Student: What are the two chains, and where do they meet?

Tutor: The target is a nucleotidyl transferase AbiEii/AbiGii toxin family protein from the DPANN group of archaea, and the sequence may be only one domain of it. The binder is a 92-residue minibinder.
Target sequence: MELWNEIVTEKSYNLLLELKKTSKFVLIGGWANWLYSQTAKSKDIDIYINFSDFFKLQNFFVSKGISINLNRKLNKYEVKTEEVDIDIYTPDHCNLIISCKDVFNKKMFKEMNGFGVVLPEVLLILKLNAEIQRHETIKGFKDRIDILSLLQKVKFDKNLLFKLSKEYGVDLGLIRQIIKESSKEYSYFFQDSENIRELKKFKLSLLKEMQPLF
Starting binder: FVFNLGSLDDLKKFLKEVFKRMKEKLGEGVGEEGRKLAEKLNKIIEEYEKKLDATDDEEEKEELMDELIDKVFEVLHKFFDNNNRDLFEFLQ

Backbone model:
Amino acid sequence: MELWNEIVTEKSYNLLLELKKTSKFVLIGGWANWLYSQTAKSKDIDIYINFSDFFKLQNFFVSKGISINLNRKLNKYEVKTEEVDIDIYTPDHCNLIISCKDVFNKKMFKEMNGFGVVLPEVLLILKLNAEIQRHETIKGFKDRIDILSLLQKVKFDKNLLFKLSKEYGVDLGLIRQIIKESSKEYSYFFQDSENIRELKKFKLSLLKEMQPLF
Amino acid sequence: FVFNLGSLDDLKKFLKEVFKRMKEKLGEGVGEEGRKLAEKLNKIIEEYEKKLDATDDEEEKEELMDELIDKVFEVLHKFFDNNNRDLFEFLQ
Repeated sequence: MELWNEIVTEKSYNLLLELKKTSKFVLIGGWANWLYSQTAKSKDIDIYINFSDFFKLQNFFVSKGISINLNRKLNKYEVKTEEVDIDIYTPDHCNLIISCKDVFNKKMFKEMNGFGVVLPEVLLILKLNAEIQRHETIKGFKDRIDILSLLQKVKFDKNLLFKLSKEYGVDLGLIRQIIKESSKEYSYFFQDSENIRELKKFKLSLLKEMQPLF
Repeated sequence: FVFNLGSLDDLKKFLKEVFKRMKEKLGEGVGEEGRKLAEKLNKIIEEYEKKLDATDDEEEKEELMDELIDKVFEVLHKFFDNNNRDLFEFLQ
């Protein structure tokens, strides 16, 4: 499924707005990416949260007859609604390469449009790690689109990216590989053949901007 | 199960409910380990009770309560994880 249904992404965003009213959390994943890039909306919600706010989510979902469930295999909490899935990462249950504890203790987030959102360098590291794990899947295809959109729209602190890459063991060389080897992913940025020249300029621009990280 | 953790009294009521459910669902099998858990939680609560009494700043009180809740839940989660259970599943 290459494109999310617009009705589903609208319902996902409306739920995200309700969650914002009930608790403080730090947004990651597709919605965080969309806040930075405006390229692709998300159907799912992915958040880091501390315990002092997690029980507020518990109360919210219980009032709607919905349970928060622990996925022990993936070490995360999940909420499954009819159309929107929510992944919740807590200090005790987090399978992300950057732990929930680190995000809050090192303040790896900022406020954006009324949301707590991970820093774009953190989001990029998380997306690169996810792409490595699921490269051959439709989710890996989406990860590459999200990565390319961040590279286009965000001016990264390269020193911070180096620090994060070293600390969490994510190879920044993957960025070069994604820029060079993506193909159908670029159809989300450009029209077909009439944009071949613009595509080459886009790739060269991204490679030049990111070259110091290689 | 819905709970309010906005005050020290609310937190104490929540912990009483947790221990009540531990006794009902787990029985006397949690005896010594349950007592050690209660002792650890009481020590944390006593520490924060002193900090809360030492300030009249409402914003500082909220920060202290958030910190206390985070520490209490960290201890509870570790206890239940060590017993192959999840705290929130257990409370449901």

Student: What does the target offer at the site?

Tutor: Mostly one helical stretch: Phe51, Ser52, Phe54, Phe55, Lys56, Gln58, Asn59 and Val62. Leu70 and Tyr77 add strand residues, and Asn50, Ser67, Ile68, Arg72, Asp92 and His93 sit in loops. So there is a greasy, aromatic surface with polar and charged groups around it. The binder meets it with its first loop, helix 3, and its C-terminal loop and helix 4. Everything said here about structure and effect is computed by a structural model; it is plausible but has not been tested in the laboratory.

Student: Take the starting design as the parent. The first variant combines Asp70Leu in helix 3, Arg85Ile in the loop before helix 4, and Phe88Met in helix 4. How does it fare?

Tutor: It is much less likely to bind, by the model, so the parent stays. In the parent, the binder's Asp70 side chain hydrogen-bonds to the backbone of the target's Phe51 and Ser52, Phe88 packs against the target's Phe54 and Tyr77, and Arg85 only grazes Arg72. The variant's own contacts can't be read with confidence. Leucine cannot make Asp70's hydrogen bonds, which may contribute, but the three substitutions can't be separated.

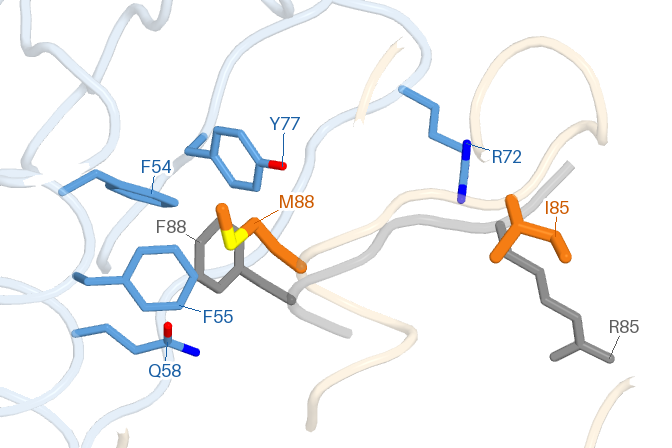
Phe88Met and Arg85Ile on the binder, old side chains in gray and new ones in orange, with the target's Phe54, Phe55, Gln58, Arg72 and Tyr77 in blue. Here and below, any dashes link polar atoms that lie close in one sampled model; the discussion ignores those that don't recur across predictions.

Student: On the same parent, what does Leu91Ile in helix 4 do by itself?

Tutor: It leaves predicted binding about the same, and the parent is kept. Leu91 has no lasting contact with the target here, and Ile91 makes only a faint one with Gln58. The two side chains are equally greasy and the same size, so a small effect is unsurprising.

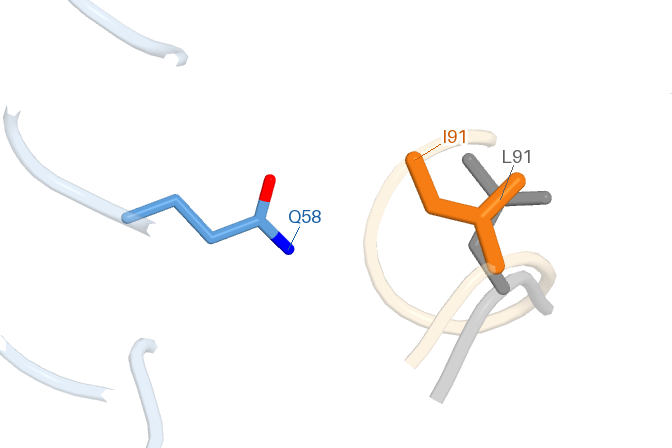
Leu91Ile on the binder, near the target's Gln58.

Student: Next, three together: Phe3Ile and Leu5Phe in the first loop, with Asp70Glu in helix 3.

Tutor: This variant is less likely to bind, by the model, and is not carried forward. In the parent, Phe3 hydrogen-bonds through its backbone to the target's Asn59, Leu5 packs against Phe55, and Asp70 holds the backbone of Phe51 and Ser52. None of the three replacements is placed reliably. Glutamate keeps the charge of aspartate but is longer, which may not suit that spot; still, the loss belongs to the trio.

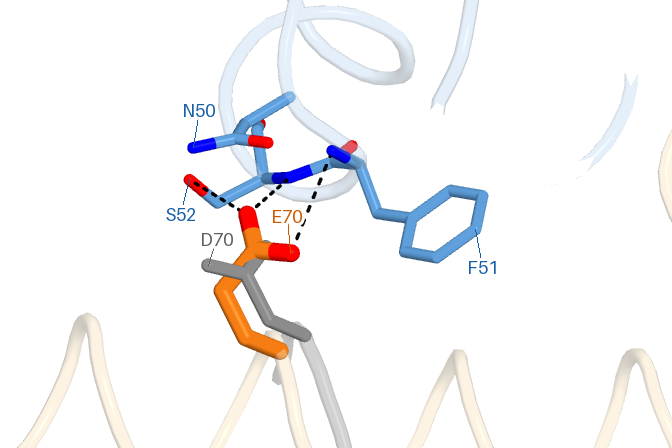
Asp70Glu on the binder, with the target's Asn50, Phe51 and Ser52.

Student: What if residue 3 becomes a larger aromatic instead, with Phe3Tyr alone?

Tutor: The model sees no real difference, so the parent remains. Tyr3 keeps the backbone hydrogen bond to the target's Asn59 and also packs against Phe55. The ring is retained and only a hydroxyl is added, which probably explains why the change is tolerated.

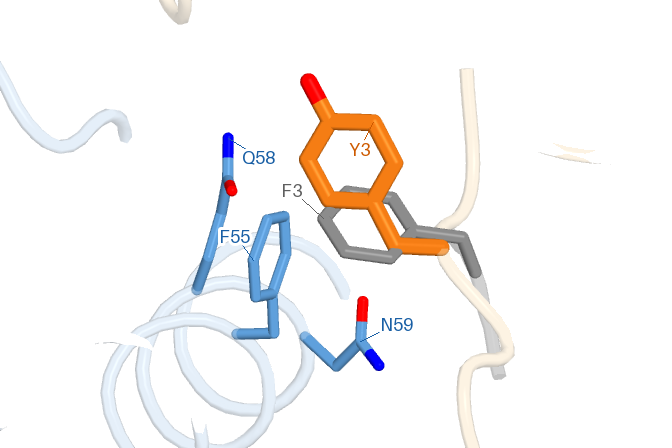
Phe3Tyr on the binder, with the target's Phe55, Gln58 and Asn59.

Student: Asp66Arg in helix 3 reverses a charge. Does that matter?

Tutor: Hardly: predicted binding is essentially unchanged, and the parent stands. Asp66 rests against the target's Ser52. Arg66 does too, and it gains a salt bridge with Asp53 while coming close to two like charges, Lys24 and Lys56. The attraction and the repulsion may roughly cancel.

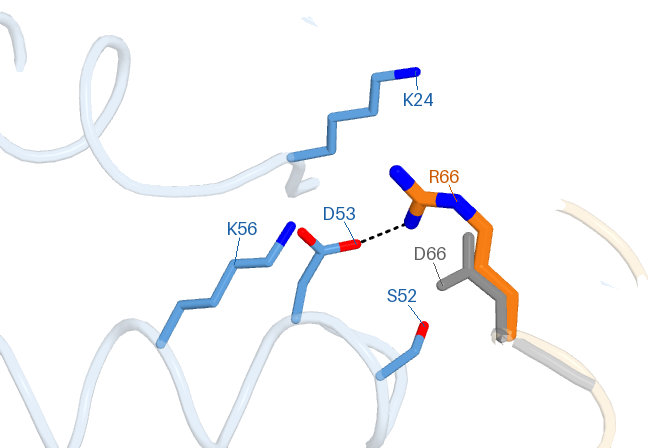
Asp66Arg on the binder, with the target's Lys24, Ser52, Asp53 and Lys56.

Student: And Phe73Tyr, also in helix 3 and also alone?

Tutor: It is predicted to weaken binding, and the parent is retained. Phe73 packs against the target's Phe51, while the model gives no dependable position for Tyr73. One inference is that a polar hydroxyl is unwelcome in this greasy contact, although the same exchange passes at residue 3.

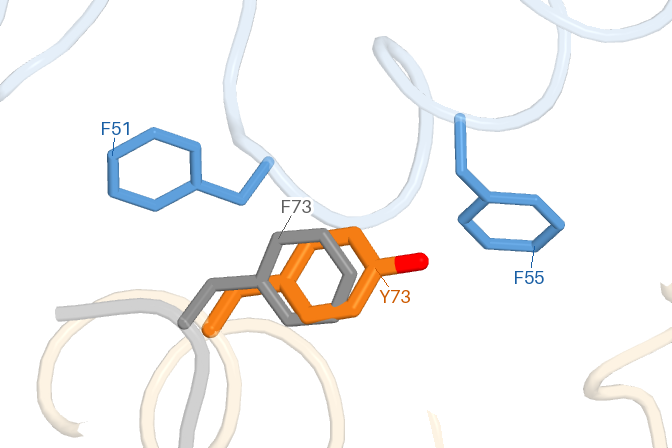
Phe73Tyr on the binder, with the target's Phe51 and Phe55.

Student: Now three helix 3 substitutions at once: Asp66Asn, Asp70Thr and Glu74Ile.

Tutor: The variant is much less likely to bind, by the model, and the parent doesn't change. Asp66 touches the target's Ser52, Asp70 hydrogen-bonds to the backbone of Phe51 and Ser52, and Glu74 lies only lightly near Phe51, Asp92 and Lys101. The new side chains have no trustworthy placement. Two negative charges and a carboxylate hydrogen-bonding group disappear together with a third charge, so the cause can't be pinned to one position.

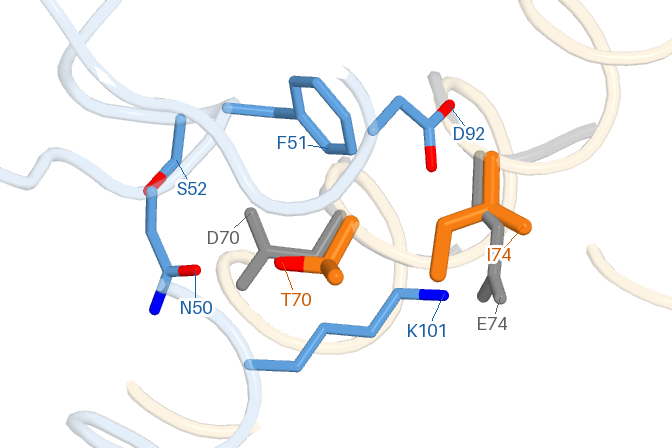
Asp70Thr and Glu74Ile on the binder, with the target's Asn50, Phe51, Ser52, Asp92 and Lys101.

Student: Does Glu74Lys, a charge reversal with no other substitution, do any harm?

Tutor: None that the model can see; it comes out level with the parent, which is kept. Glu74 has only light contacts, and Lys74 retains just a light one with the target's Phe51. Side chains this loosely engaged probably contribute little, whatever their charge.

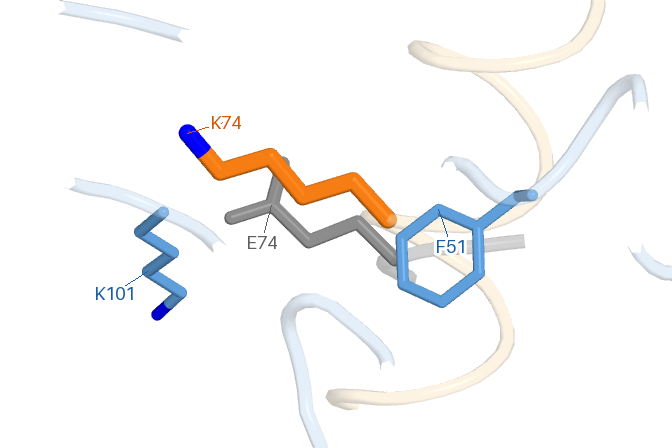
Glu74Lys on the binder, with the target's Phe51 and Lys101.

Student: His77Gln, one turn further along helix 3?

Tutor: It is more likely to bind, by the model, and becomes the new parent. His77 packs against the target's Phe51 and Asp92. Gln77 keeps both contacts and adds a hydrogen bond to the target's own Tyr77. That extra polar contact is a reasonable explanation, and since the substitution is alone, the predicted gain belongs to it.

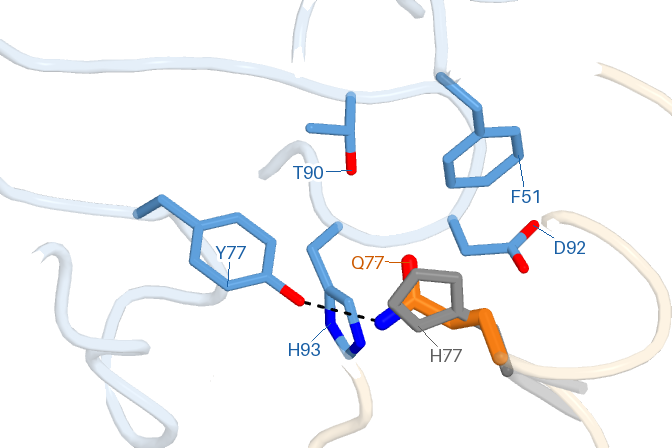
His77Gln on the binder, with the target's Phe51, Tyr77, Thr90, Asp92 and His93.

Student: With Gln77 in place, what about Glu89Gln in helix 4?

Tutor: That is predicted to weaken binding, so the Gln77 parent stays. Glu89's side chain hydrogen-bonds to the backbone of the target's Leu70; Gln89 shifts to the backbone of Ile68. A hydrogen bond survives but the negative charge is gone, and with the target's positively charged Arg72 in the area, that charge may be what matters.

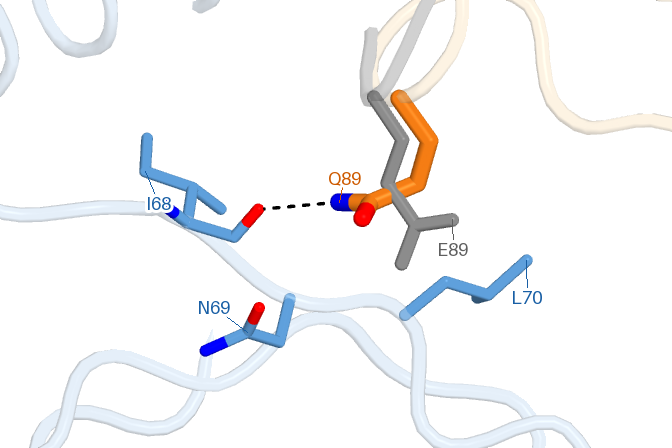
Glu89Gln on the binder, with the target's Ile68, Asn69 and Leu70.

Student: Suppose the charge at 89 is kept but shortened: Glu89Asp, together with Leu5Ile and Phe73Asn.

Tutor: This variant is much less likely to bind, by the model, and is dropped. In the parent, Leu5 packs against the target's Phe55, Phe73 against Phe51 and Phe55, and Glu89 bonds to the backbone of Leu70. The variant's interface is not predicted clearly enough to read. Asparagine is a poor substitute for a phenylalanine in greasy surroundings, which may weigh heavily, but nothing here isolates it.

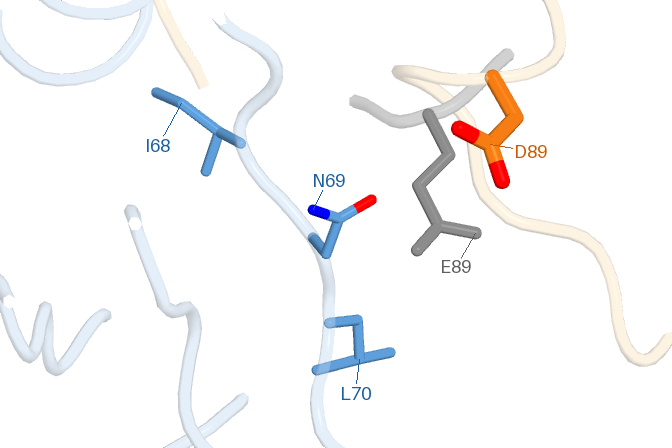
Glu89Asp on the binder, laid onto the earlier design's pose, with the target's Ile68, Asn69 and Leu70.

Student: Asp81Asn, at helix 3, removes a charge. What follows?

Tutor: The variant is predicted to strengthen binding and becomes the parent. Asp81 hydrogen-bonds to the target's His93 but sits near Asp92, which is also negative. Asn81 touches both residues only lightly, so the likeliest reason is relief from repulsion rather than a new contact. Elsewhere, Glu89 now forms a salt bridge with the target's Arg72.

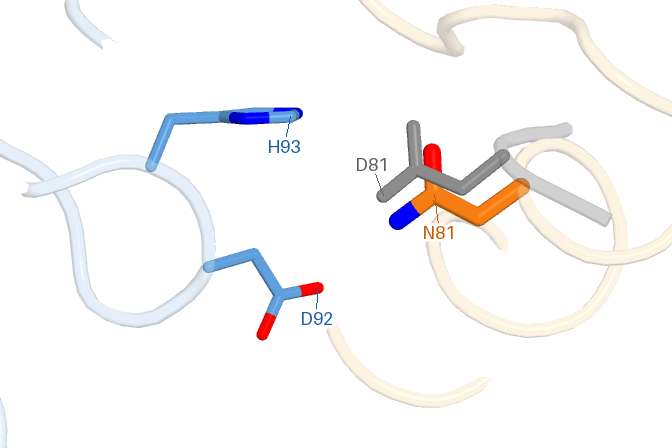
Asp81Asn on the binder, with the target's Asp92 and His93.

Student: On that parent, Leu5Phe, Phe14Met in helix 1, and Arg85Glu are combined.

Tutor: The combination is much less likely to bind, by the model, and the parent holds. Phe5 still packs against the target's Phe55, as Leu5 does. Met14 loses the contact that Phe14 makes with Phe55, and Glu85 loses Arg85's slight touch on Arg72. The lost aromatic contact at 14 is a plausible factor, but the three changes can't be told apart.

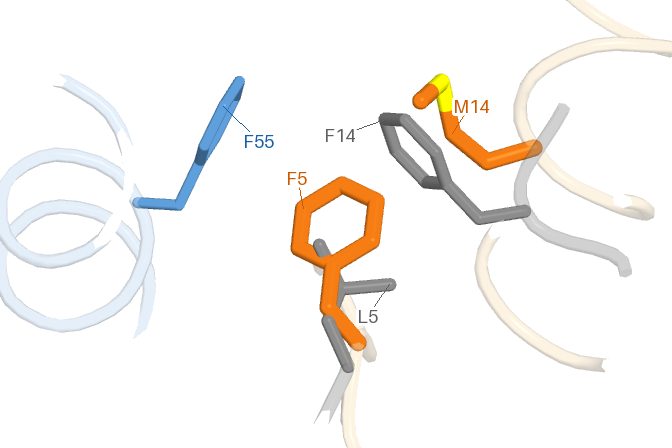
Leu5Phe and Phe14Met on the binder, around the target's Phe55.

Student: Phe3Tyr returns, now with Gly34Met in helix 2 and Arg85Leu.

Tutor: Together they are more likely to bind, by the model, and this variant is the next parent. The contacts explain little of it. Tyr3 keeps the backbone hydrogen bond to the target's Asn59 but not Phe3's packing on Phe55; Met34, like Gly34, has no steady contact with the target; Leu85 grazes Arg72 just as Arg85 does. Asp66 gains a salt bridge with the target's Lys56. Phe3Tyr alone made no difference in the starting design, but that doesn't settle which substitution helps here.

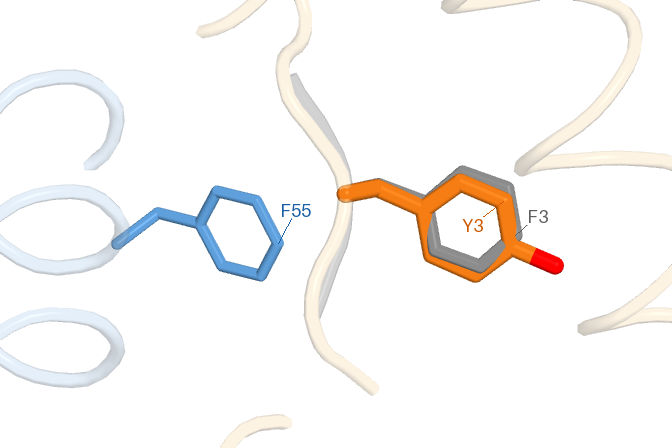
Phe3Tyr on the binder, near the target's Phe55.

Student: Next come larger and smaller side chains together: Phe14Trp, Phe88Leu and Gln92Tyr.

Tutor: Predicted binding drops sharply, and the parent is unchanged. Phe14 packs against the target's Phe55. Phe88 lies against Phe51, Phe54, Phe55, Gln58 and Tyr77, and Gln92 packs on Gln58 while its side chain bonds to the backbone of Ile68. The replacements have no reliable positions. Leucine lacks the aromatic ring that Phe88 brings to so many contacts, a possible contributor among three.

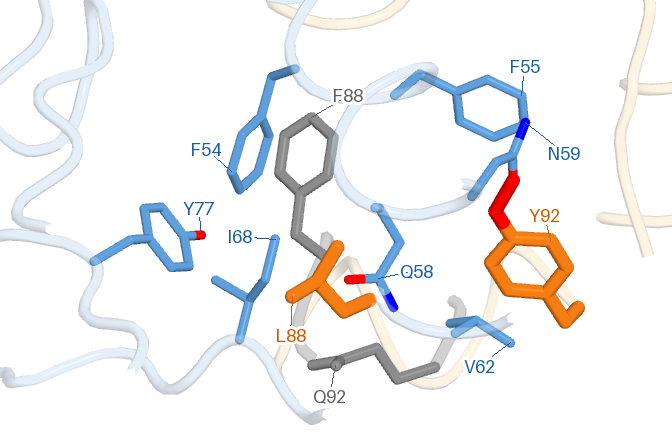
Phe88Leu and Gln92Tyr on the binder, with the target's Phe54, Phe55, Gln58, Asn59, Val62, Ile68 and Tyr77.

Student: And a gentler set: Phe1Tyr, Ile69Val and Asp70Asn?

Tutor: It ends up about even with the parent, which is kept. Tyr1 still brushes the target's Asn59, and Val69 still packs against Ser52. Asn70 keeps the hydrogen bonds to Ser52 and to the backbone of Phe51 and Ser52, and also packs on Asn50. Asparagine is close to aspartate in size and can still hydrogen-bond, which fits the result. Two contacts disappear, Tyr3's with Asn59 and Asp66's with Lys56, without a visible penalty.

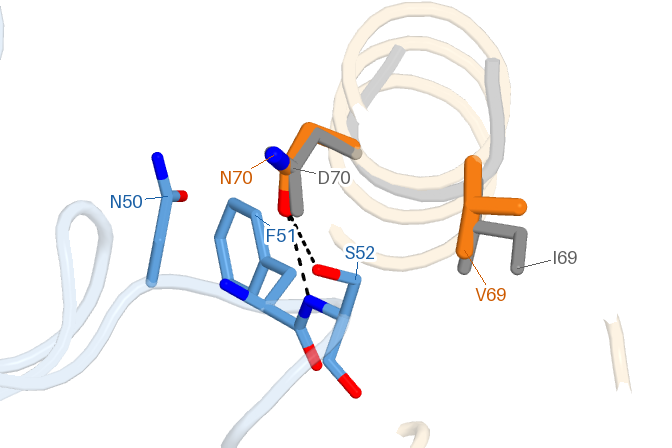
Asp70Asn and Ile69Val on the binder, with the target's Asn50, Phe51 and Ser52.

Student: Last, Leu91Ile again, this time on the improved parent.

Tutor: Now it is less likely to bind, by the model, so the parent survives. Leu91 packs against the target's Phe55 here, and so does Ile91; Gln92 even gains contacts with Val62 and Ser67. The listed contacts don't explain the loss.

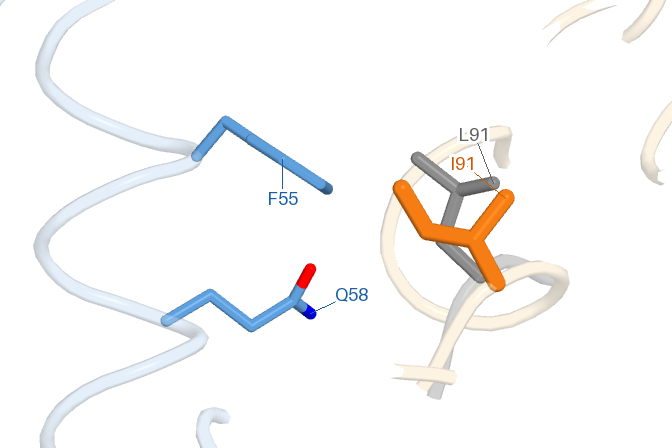
Leu91Ile on the binder, with the target's Phe55 and Gln58.

Student: Which design is best overall, then?

Tutor: The parent carrying Phe3Tyr, Gly34Met, His77Gln, Asp81Asn and Arg85Leu. By the model, it is much more likely to bind than the starting design.
Final binder: FVYNLGSLDDLKKFLKEVFKRMKEKLGEGVGEEMRKLAEKLNKIIEEYEKKLDATDDEEEKEELMDELIDKVFEVLQKFFNNNNLDLFEFLQ

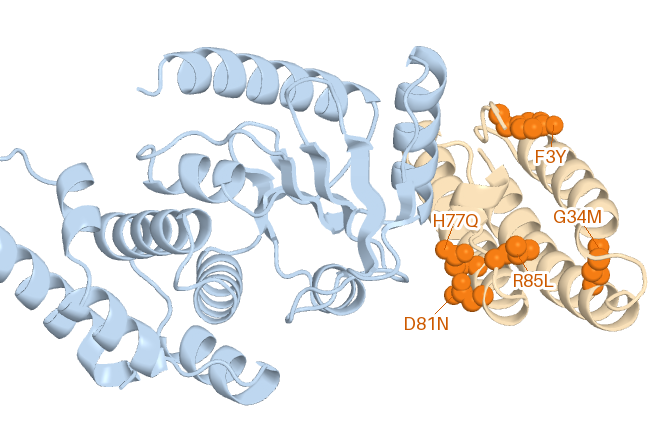
The whole final complex, with the target in pale blue, the binder in pale orange, and the side chains that differ from the start as orange spheres.

Student: What does this target want from a binder?

Tutor: The predictions favor greasy side chains against the target's Phe51, Phe54 and Phe55. Binder Phe73 is the best-supported case, since even tyrosine alone is predicted to hurt. Phe14 and Phe88 look worth keeping as aromatics, and Leu5 as leucine, though their replacements were tried only in groups. Leu91 is safer than isoleucine.

Student: And the polar positions?

Tutor: Residue 70 wants a short side chain that can hydrogen-bond to the backbone of the target's Phe51 and Ser52: aspartate or asparagine serves, while leucine, glutamate and threonine appear only in losing combinations. Residue 89 favors glutamate, near the target's Arg72. Gln77 is preferred to histidine, and near the target's Asp92, neutral Asn81 is preferred to aspartate. Gln92 and Asp86, which bonds to the target's Tyr77 and His93, also belong to the final interface, but Gln92 is challenged only within a group and Asp86 never.

Student: Where is there freedom, and what should be avoided?

Tutor: Residues 66 and 74 each tolerate a charge reversal, and residue 3 accepts phenylalanine or tyrosine. The benefit of Met34 and Leu85 remains unassigned. What the predictions advise against is adding polarity at Phe73, placing a negative charge at 81 beside the target's Asp92, removing the one at 89, and changing several contact residues at once.